User: The target is a DUF1844 domain-containing protein: MNQNDYFELLVYMITSAAGLEGEPRIYGPLRMIEASQRLCRLILSEDPENQNLKELIELIENGKGKTMSDEKAFYQMLQDAAAKLVDCI

The starting design is an 89-residue minibinder: GLSPAERSALLKRALVRRAERILEDLEVDEPDEEARRVEARFRELVRELKERIARLDVSDPEASQELYKAINRVENAGPLAGARLKAAQ

Computed backbone of the complex, before any changes:
Amino acid sequence: MNQNDYFELLVYMITSAAGLEGEPRIYGPLRMIEASQRLCRLILSEDPENQNLKELIELIENGKGKTMSDEKAFYQMLQDAAAKLVDCI
Amino acid sequence: GLSPAERSALLKRALVRRAERILEDLEVDEPDEEARRVEARFRELVRELKERIARLDVSDPEASQELYKAINRVENAGPLAGARLKAAQ
């Protein structure tokens, strides 16, 4: 893992947060879960056989696209992702 | 350490990577004509973002803020267009 990947994630987090002013509230959680998914991929690159992280990445991928079309399903995905963390420790 | 020019270049490189990820997030397996048109539109939007990033004076907080908002707006439209279509299956 090189430091450029962490710096790019840091830039994503800060500049996306700075641009949120005036956006609907749901975009905050959306960007947080997007950043989390990216972090999962970085951790996975150092532990590529971690099936729980692969499952978490897939869970987020399947749910993040529902932000506007099925808001309940999006928030349910966030709860499911949080529950999955125990398996990823 | 780094000169101001080197710091500016590193930040701009990370912003370019952020913009390029919007296109990566839109990719779908075996896209139909609608998905290809959406991808082509976002390829042009991302090209325009990259030109704005190249011209950014990173020490200008108002210009930076407007660019971060512009990147957010393209990203908001991109994941909704591509990721929602995948998730709706």

How does it sit?

Advisor: All structures and outcomes here are computed, with no experimental confirmation. On the binder's first helix, Leu11, Ala14 and Leu15 meet a patch around target Val11, while Arg18 hydrogen-bonds to target Thr15. On its third helix, Asn72, Glu75 and Asn76 gather around target Arg31.

User: The first round changes binder alanine 14 to arginine and arginine 21 to lysine. What happens?

Advisor: Ala14 touches target Phe7, Glu8 and Val11, and Arg21 lies against target Arg38. The variant is predicted to bind better and becomes the working design. Arg14 hydrogen-bonds to target Asn4, Lys21 stays beside target Arg38, and binder Arg17 gains a salt bridge to target Glu8. The added polar contacts may help, but neither edit is isolated.

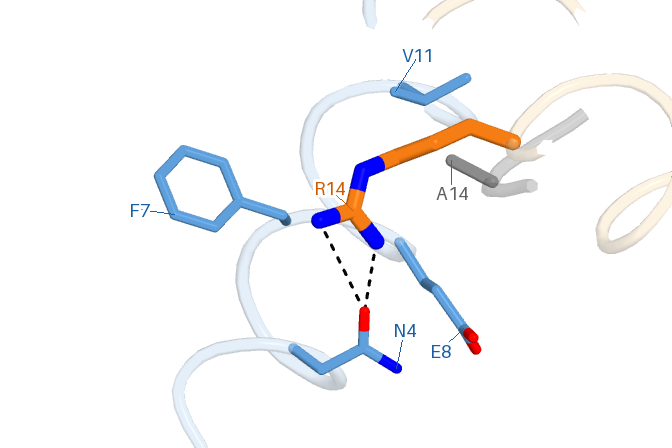
Alanine 14 to arginine, old side chain gray and new orange, with target Asn4, Phe7, Glu8 and Val11 in blue. Each close-up shows one of several predicted models, with close polar atoms joined by dashes; the description keeps to bonds found in a majority of the models.

User: And arginine 18 to tryptophan?

Advisor: Arg18 rests on target Tyr12 and hydrogen-bonds to target Thr15 and Ser16. The edit is predicted to destabilize the complex greatly, leaving no reliable placement. A rigid ring probably cannot reproduce arginine's hydrogen bonds.

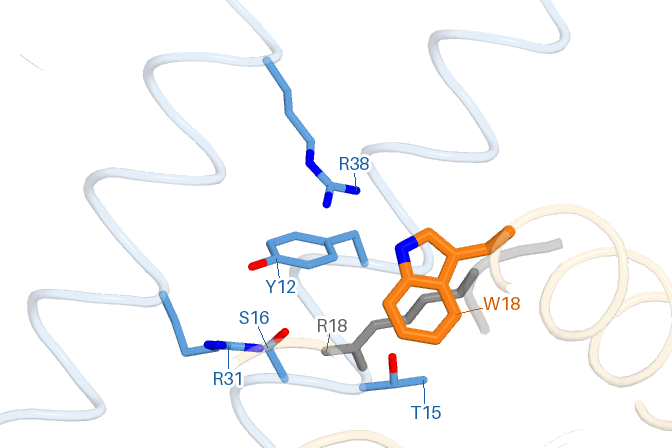
Arginine 18 to tryptophan, overlaid on the earlier pose, with target Tyr12, Thr15 and Ser16.

User: What about arginine 14 to alanine with arginine 18 to leucine?

Advisor: Arg14 bonds to target Asn4, and Arg18 to target Thr15 and Ser16. The calculation strongly disfavors the pair and cannot place the binder with confidence. Neither new side chain can hydrogen-bond, which may explain it.

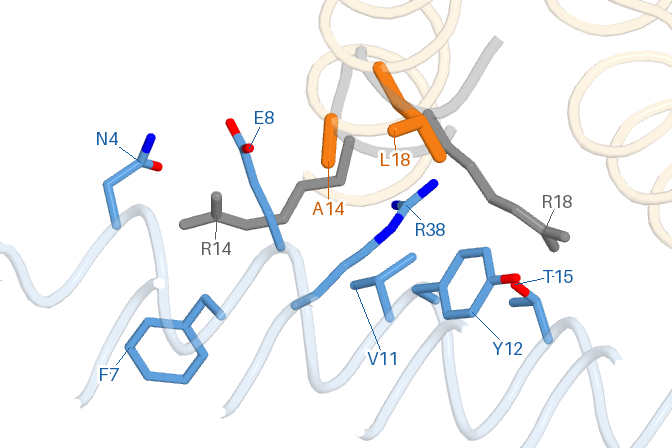
Arginine 14 to alanine and arginine 18 to leucine, overlaid on the earlier pose, with target Asn4 and Thr15.

User: Serine 64 to valine with asparagine 76 to serine?

Advisor: Ser64 has no consistent target contact, while Asn76 touches target Tyr27 and hydrogen-bonds to target Arg31. This variant is predicted to bind far worse, and its position is uncertain. Serine may be too short to replace asparagine, though the valine could also matter.

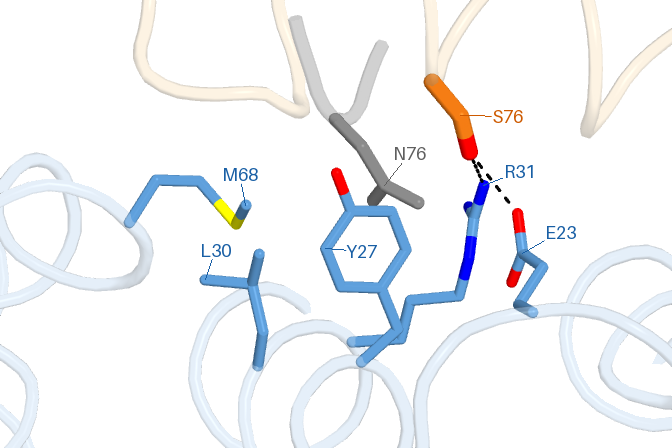
Asparagine 76 to serine, with target Glu23, Tyr27 and Arg31.

User: How about leucine 15 to lysine and glutamate 75 to methionine?

Advisor: Leu15 grazes target Val11 and Thr15, and Glu75 forms salt bridges with target Arg31 and Arg38. Together the edits are expected to hurt badly. No dependable arrangement emerges, perhaps because the salt bridges go and a charge arrives beside a nonpolar patch.

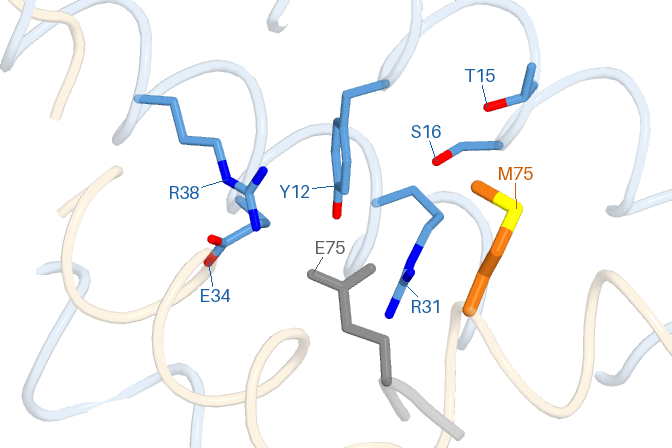
Glutamate 75 to methionine, overlaid on the earlier pose, with target Arg31 and Arg38.

User: And glutamate 75 to phenylalanine alone?

Advisor: Glu75 pairs with target Arg31 and Arg38, although target Glu34 is also close. The edit is expected to reduce affinity sharply, with no trustworthy pose. This suggests that the negative charge is worth more here than a large nonpolar surface.

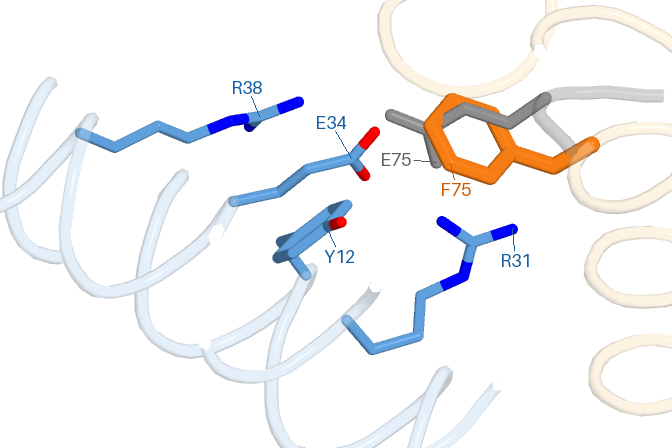
Glutamate 75 to phenylalanine, with target Arg31, Glu34 and Arg38.

User: Lysine 69 to proline with lysine 86 to histidine?

Advisor: Lys69 touches target Gly19 and bonds to the backbone of target Glu21; Lys86 has no regular partner on the target. The pair is strongly disfavored by the calculation, and the interface is unresolved. Proline plausibly distorts the binder's third helix, but its effect is not isolated.

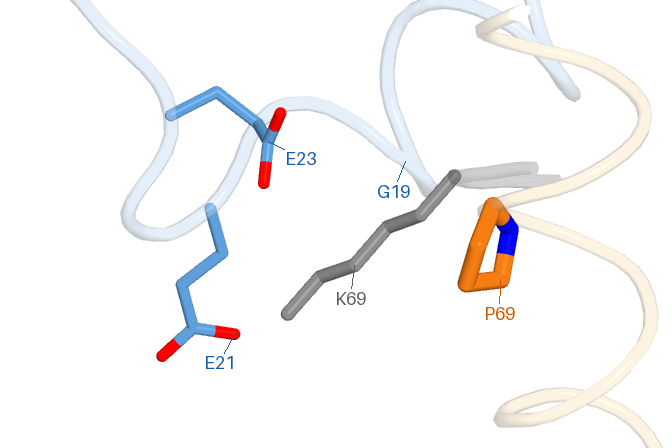
Lysine 69 to proline, overlaid on the earlier pose, with target Gly19 and Glu21.

User: Arginine 14 to lysine with arginine 18 to threonine?

Advisor: Arg14 reaches target Asn4, Phe7 and Val11, and Arg18 meets target Tyr12, Thr15 and Ser16. The variant is predicted to bind much worse, without a settled position. Lysine keeps the charge at 14, so the likelier cause is threonine falling short of Arg18's partners.

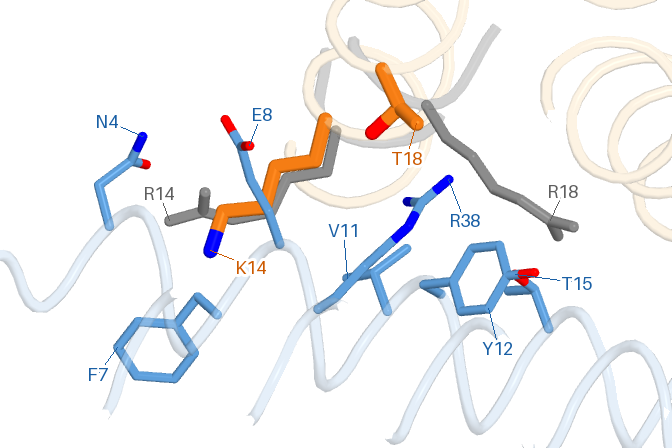
Arginine 14 to lysine and arginine 18 to threonine, overlaid on the earlier pose, with target Asn4, Tyr12 and Thr15.

User: What about proline 79 to isoleucine?

Advisor: Pro79 only brushes target Gly65. The edit is predicted to stabilize the complex and joins the working design. Ile79 rests against target Lys64, and binder Ala83 now meets target Gly65. Isoleucine likely offers more nonpolar surface and a more regular helix.

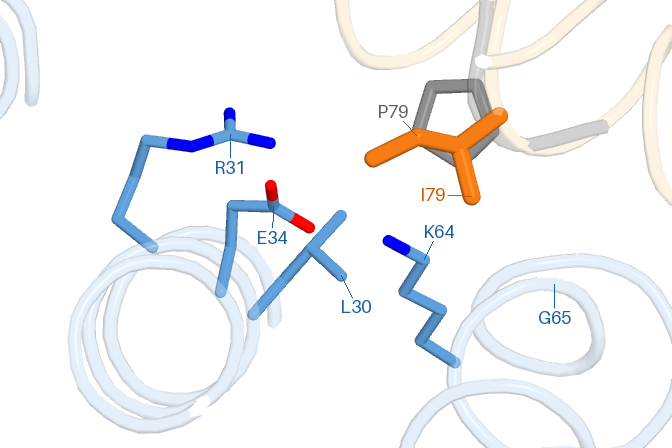
Proline 79 to isoleucine, with target Lys64 and Gly65.

User: Arginine 73 to glutamate with asparagine 76 to glutamate?

Advisor: Arg73 forms a salt bridge with target Glu23, and Asn76 contacts target Tyr27 and Arg31. A large loss of affinity is expected, and the binder's placement is doubtful. The new negative charges may repel target Glu23.

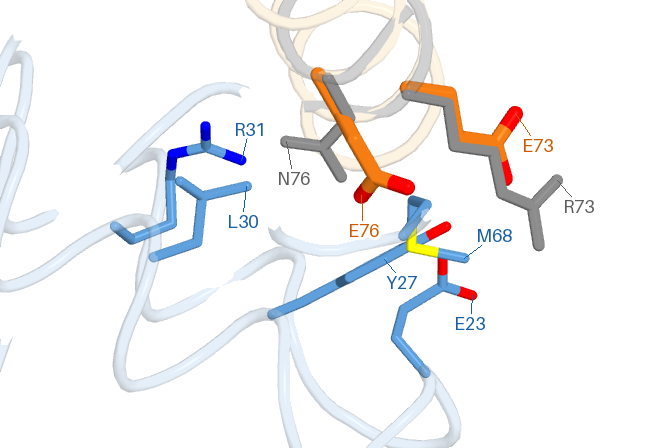
Arginine 73 and asparagine 76 to glutamate, overlaid on the earlier pose, with target Glu23, Tyr27 and Arg31.

User: And glutamine 65 to histidine?

Advisor: Gln65 hydrogen-bonds to target Glu21. The calculation heavily disfavors the edit and finds no convincing arrangement. Histidine may lack glutamine's flexible reach, though that contact hardly explains so large an effect.

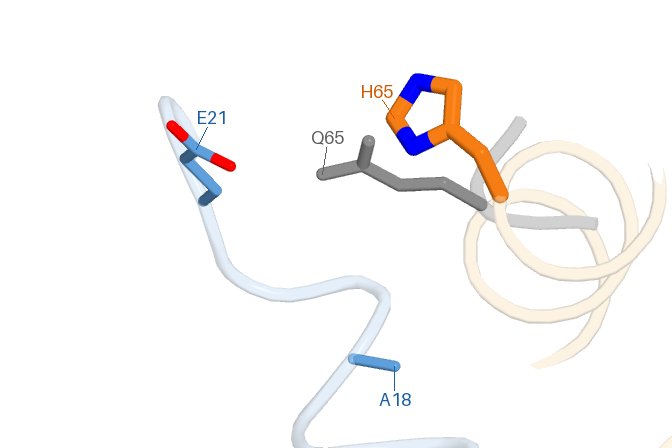
Glutamine 65 to histidine, overlaid on the earlier pose, with target Ala18 and Glu21.

User: What does arginine 14 to leucine do?

Advisor: Arg14 bonds to target Asn4 and lies on target Phe7 and Val11. Predicted binding is about the same, so the working design stands. Leu14 touches target Glu8 and Val11, suggesting that the hydrogen bond is dispensable.

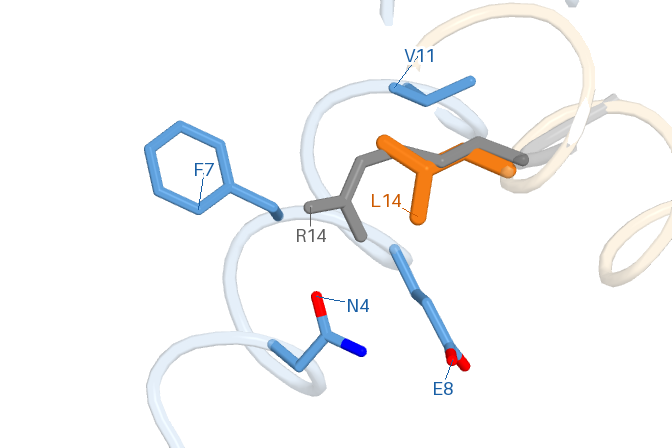
Arginine 14 to leucine, with target Asn4, Glu8 and Val11.

User: Arginine 14 to alanine with tyrosine 68 to phenylalanine?

Advisor: Arg14 meets target Asn4, Phe7 and Val11, while Tyr68 leans on target Thr15 and Ala18. The pair is expected neither to help nor to hurt, and is not kept. Ala14 retains target Val11, and Phe68 keeps tyrosine's contacts. Position 14 appears tolerant, which points to losing Arg18 as the problem in the earlier rounds that changed both arginines.

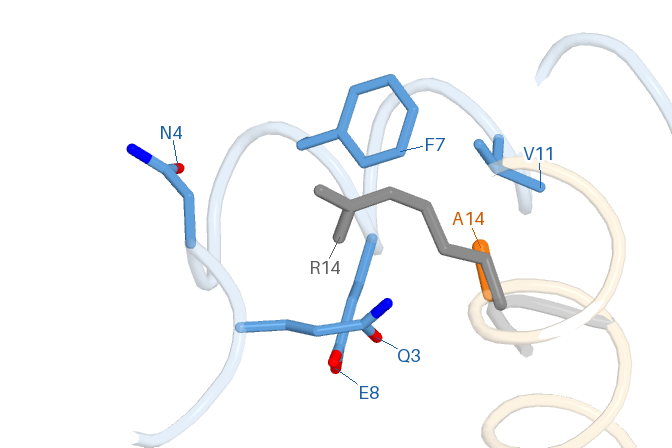
Arginine 14 to alanine, with target Asn4, Phe7 and Val11.

User: How about arginine 14 to leucine with leucine 80 to glutamate?

Advisor: Arg14 still contacts target Asn4, Phe7 and Val11, and Leu80 skims target Gly65. The pair is expected to enhance affinity and enters the working design. Leu14 covers target Phe7, Glu8 and Val11, while Glu80 hydrogen-bonds to target Tyr27. Binder Arg18 also gains bonds to target Ser16 and the Tyr12 backbone. Since Leu14 alone makes little difference, Glu80 probably supplies the gain.

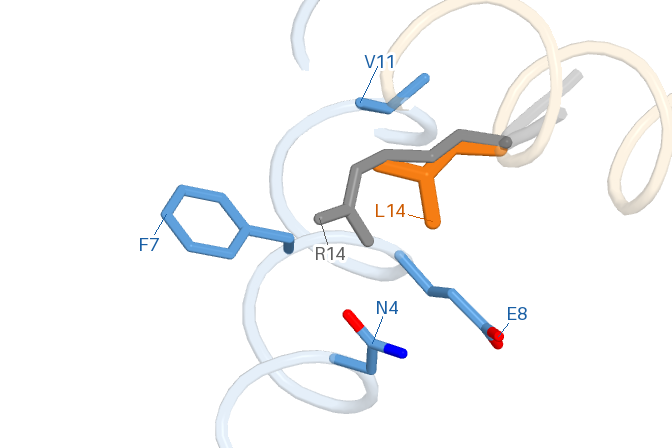
Arginine 14 to leucine, with target Phe7, Glu8 and Val11.

User: Tyrosine 68 to phenylalanine with asparagine 76 to glutamate?

Advisor: Tyr68 touches target Thr15, and Asn76 hydrogen-bonds to target Glu23 and Arg31 while resting on target Tyr27. The edits are predicted to destabilize the complex severely. Phe68 meets target Thr15 and Ala18, and Glu76 forms a salt bridge with target Arg31 but no bond to target Glu23. Phe68 appears harmless in an earlier round, so the likelier cost is losing asparagine's hydrogen-bond donor.

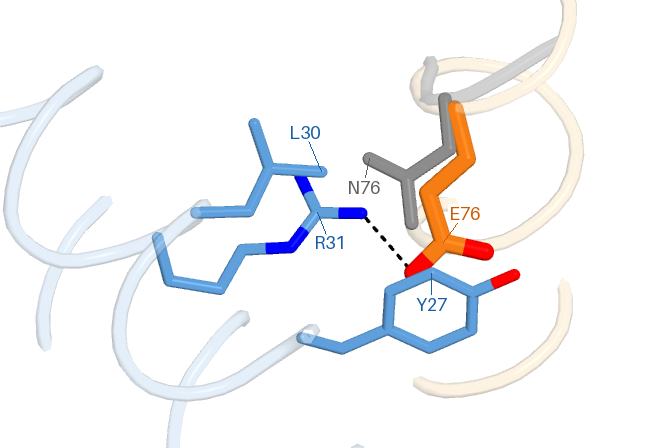
Asparagine 76 to glutamate, the old binder overlaid on the new pose, with target Tyr27, Leu30 and Arg31.

User: And arginine 17 to serine with asparagine 76 to methionine?

Advisor: Arg17 lightly contacts target Glu8, while Asn76 links target Glu23, Tyr27 and Arg31. This variant is predicted to bind far worse. Ser17 hydrogen-bonds to target Glu8, and Met76 lies against target Tyr27, Leu30 and Met68. Nonpolar contact probably cannot replace asparagine's hydrogen bonds, though Ser17 may contribute to the loss.

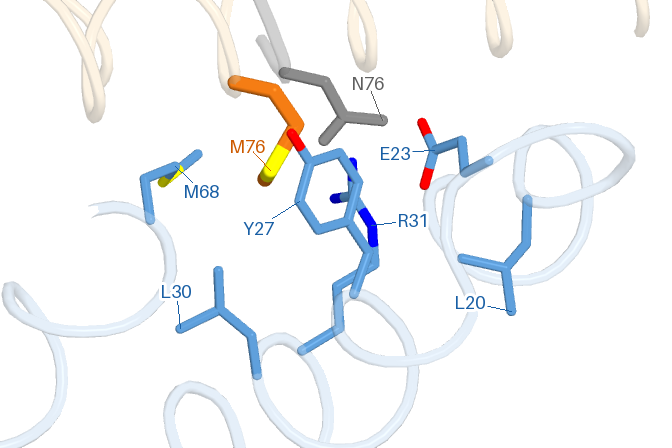
Asparagine 76 to methionine, with target Tyr27, Leu30 and Met68.

User: Which design ranks highest overall?

Advisor: The one differing from the start by Leu14, Lys21, Ile79 and Glu80. It has a confidently modelled interface and is predicted to bind far better than the starting design: GLSPAERSALLKRLLVRRAEKILEDLEVDEPDEEARRVEARFRELVRELKERIARLDVSDPEASQELYKAINRVENAGIEAGARLKAAQ

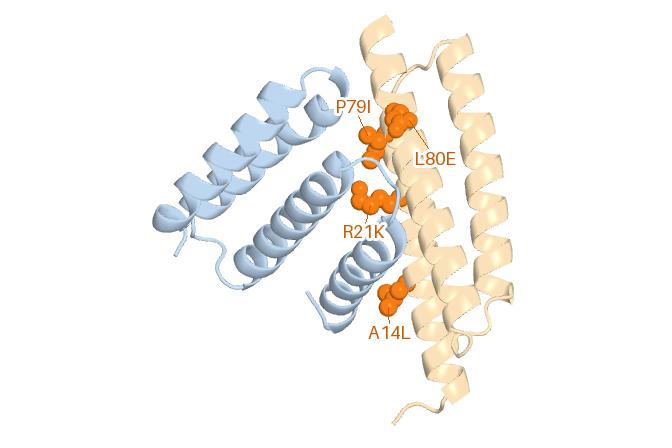
The whole final complex, target pale blue and binder pale orange, with side chains that differ from the start as orange spheres.

User: What does this target want from a binder?

Advisor: The predictions favor a polar core: arginine at binder position 18 for target Tyr12, Thr15 and Ser16, and glutamate at 75 for target Arg31. Asparagine at 76, able both to donate and to accept hydrogen bonds, seems to suit target Glu23 and Arg31, although it is never changed alone.

Around that core, they favor glutamine over histidine at 65, isoleucine over proline at 79, and glutamate at 80 beside target Tyr27. Position 14, over target Val11, accepts alanine, leucine or arginine. They disfavor replacing the core's polar groups with nonpolar or shorter side chains and, judging from paired edits, proline at 69 or new negative charges near target Glu23.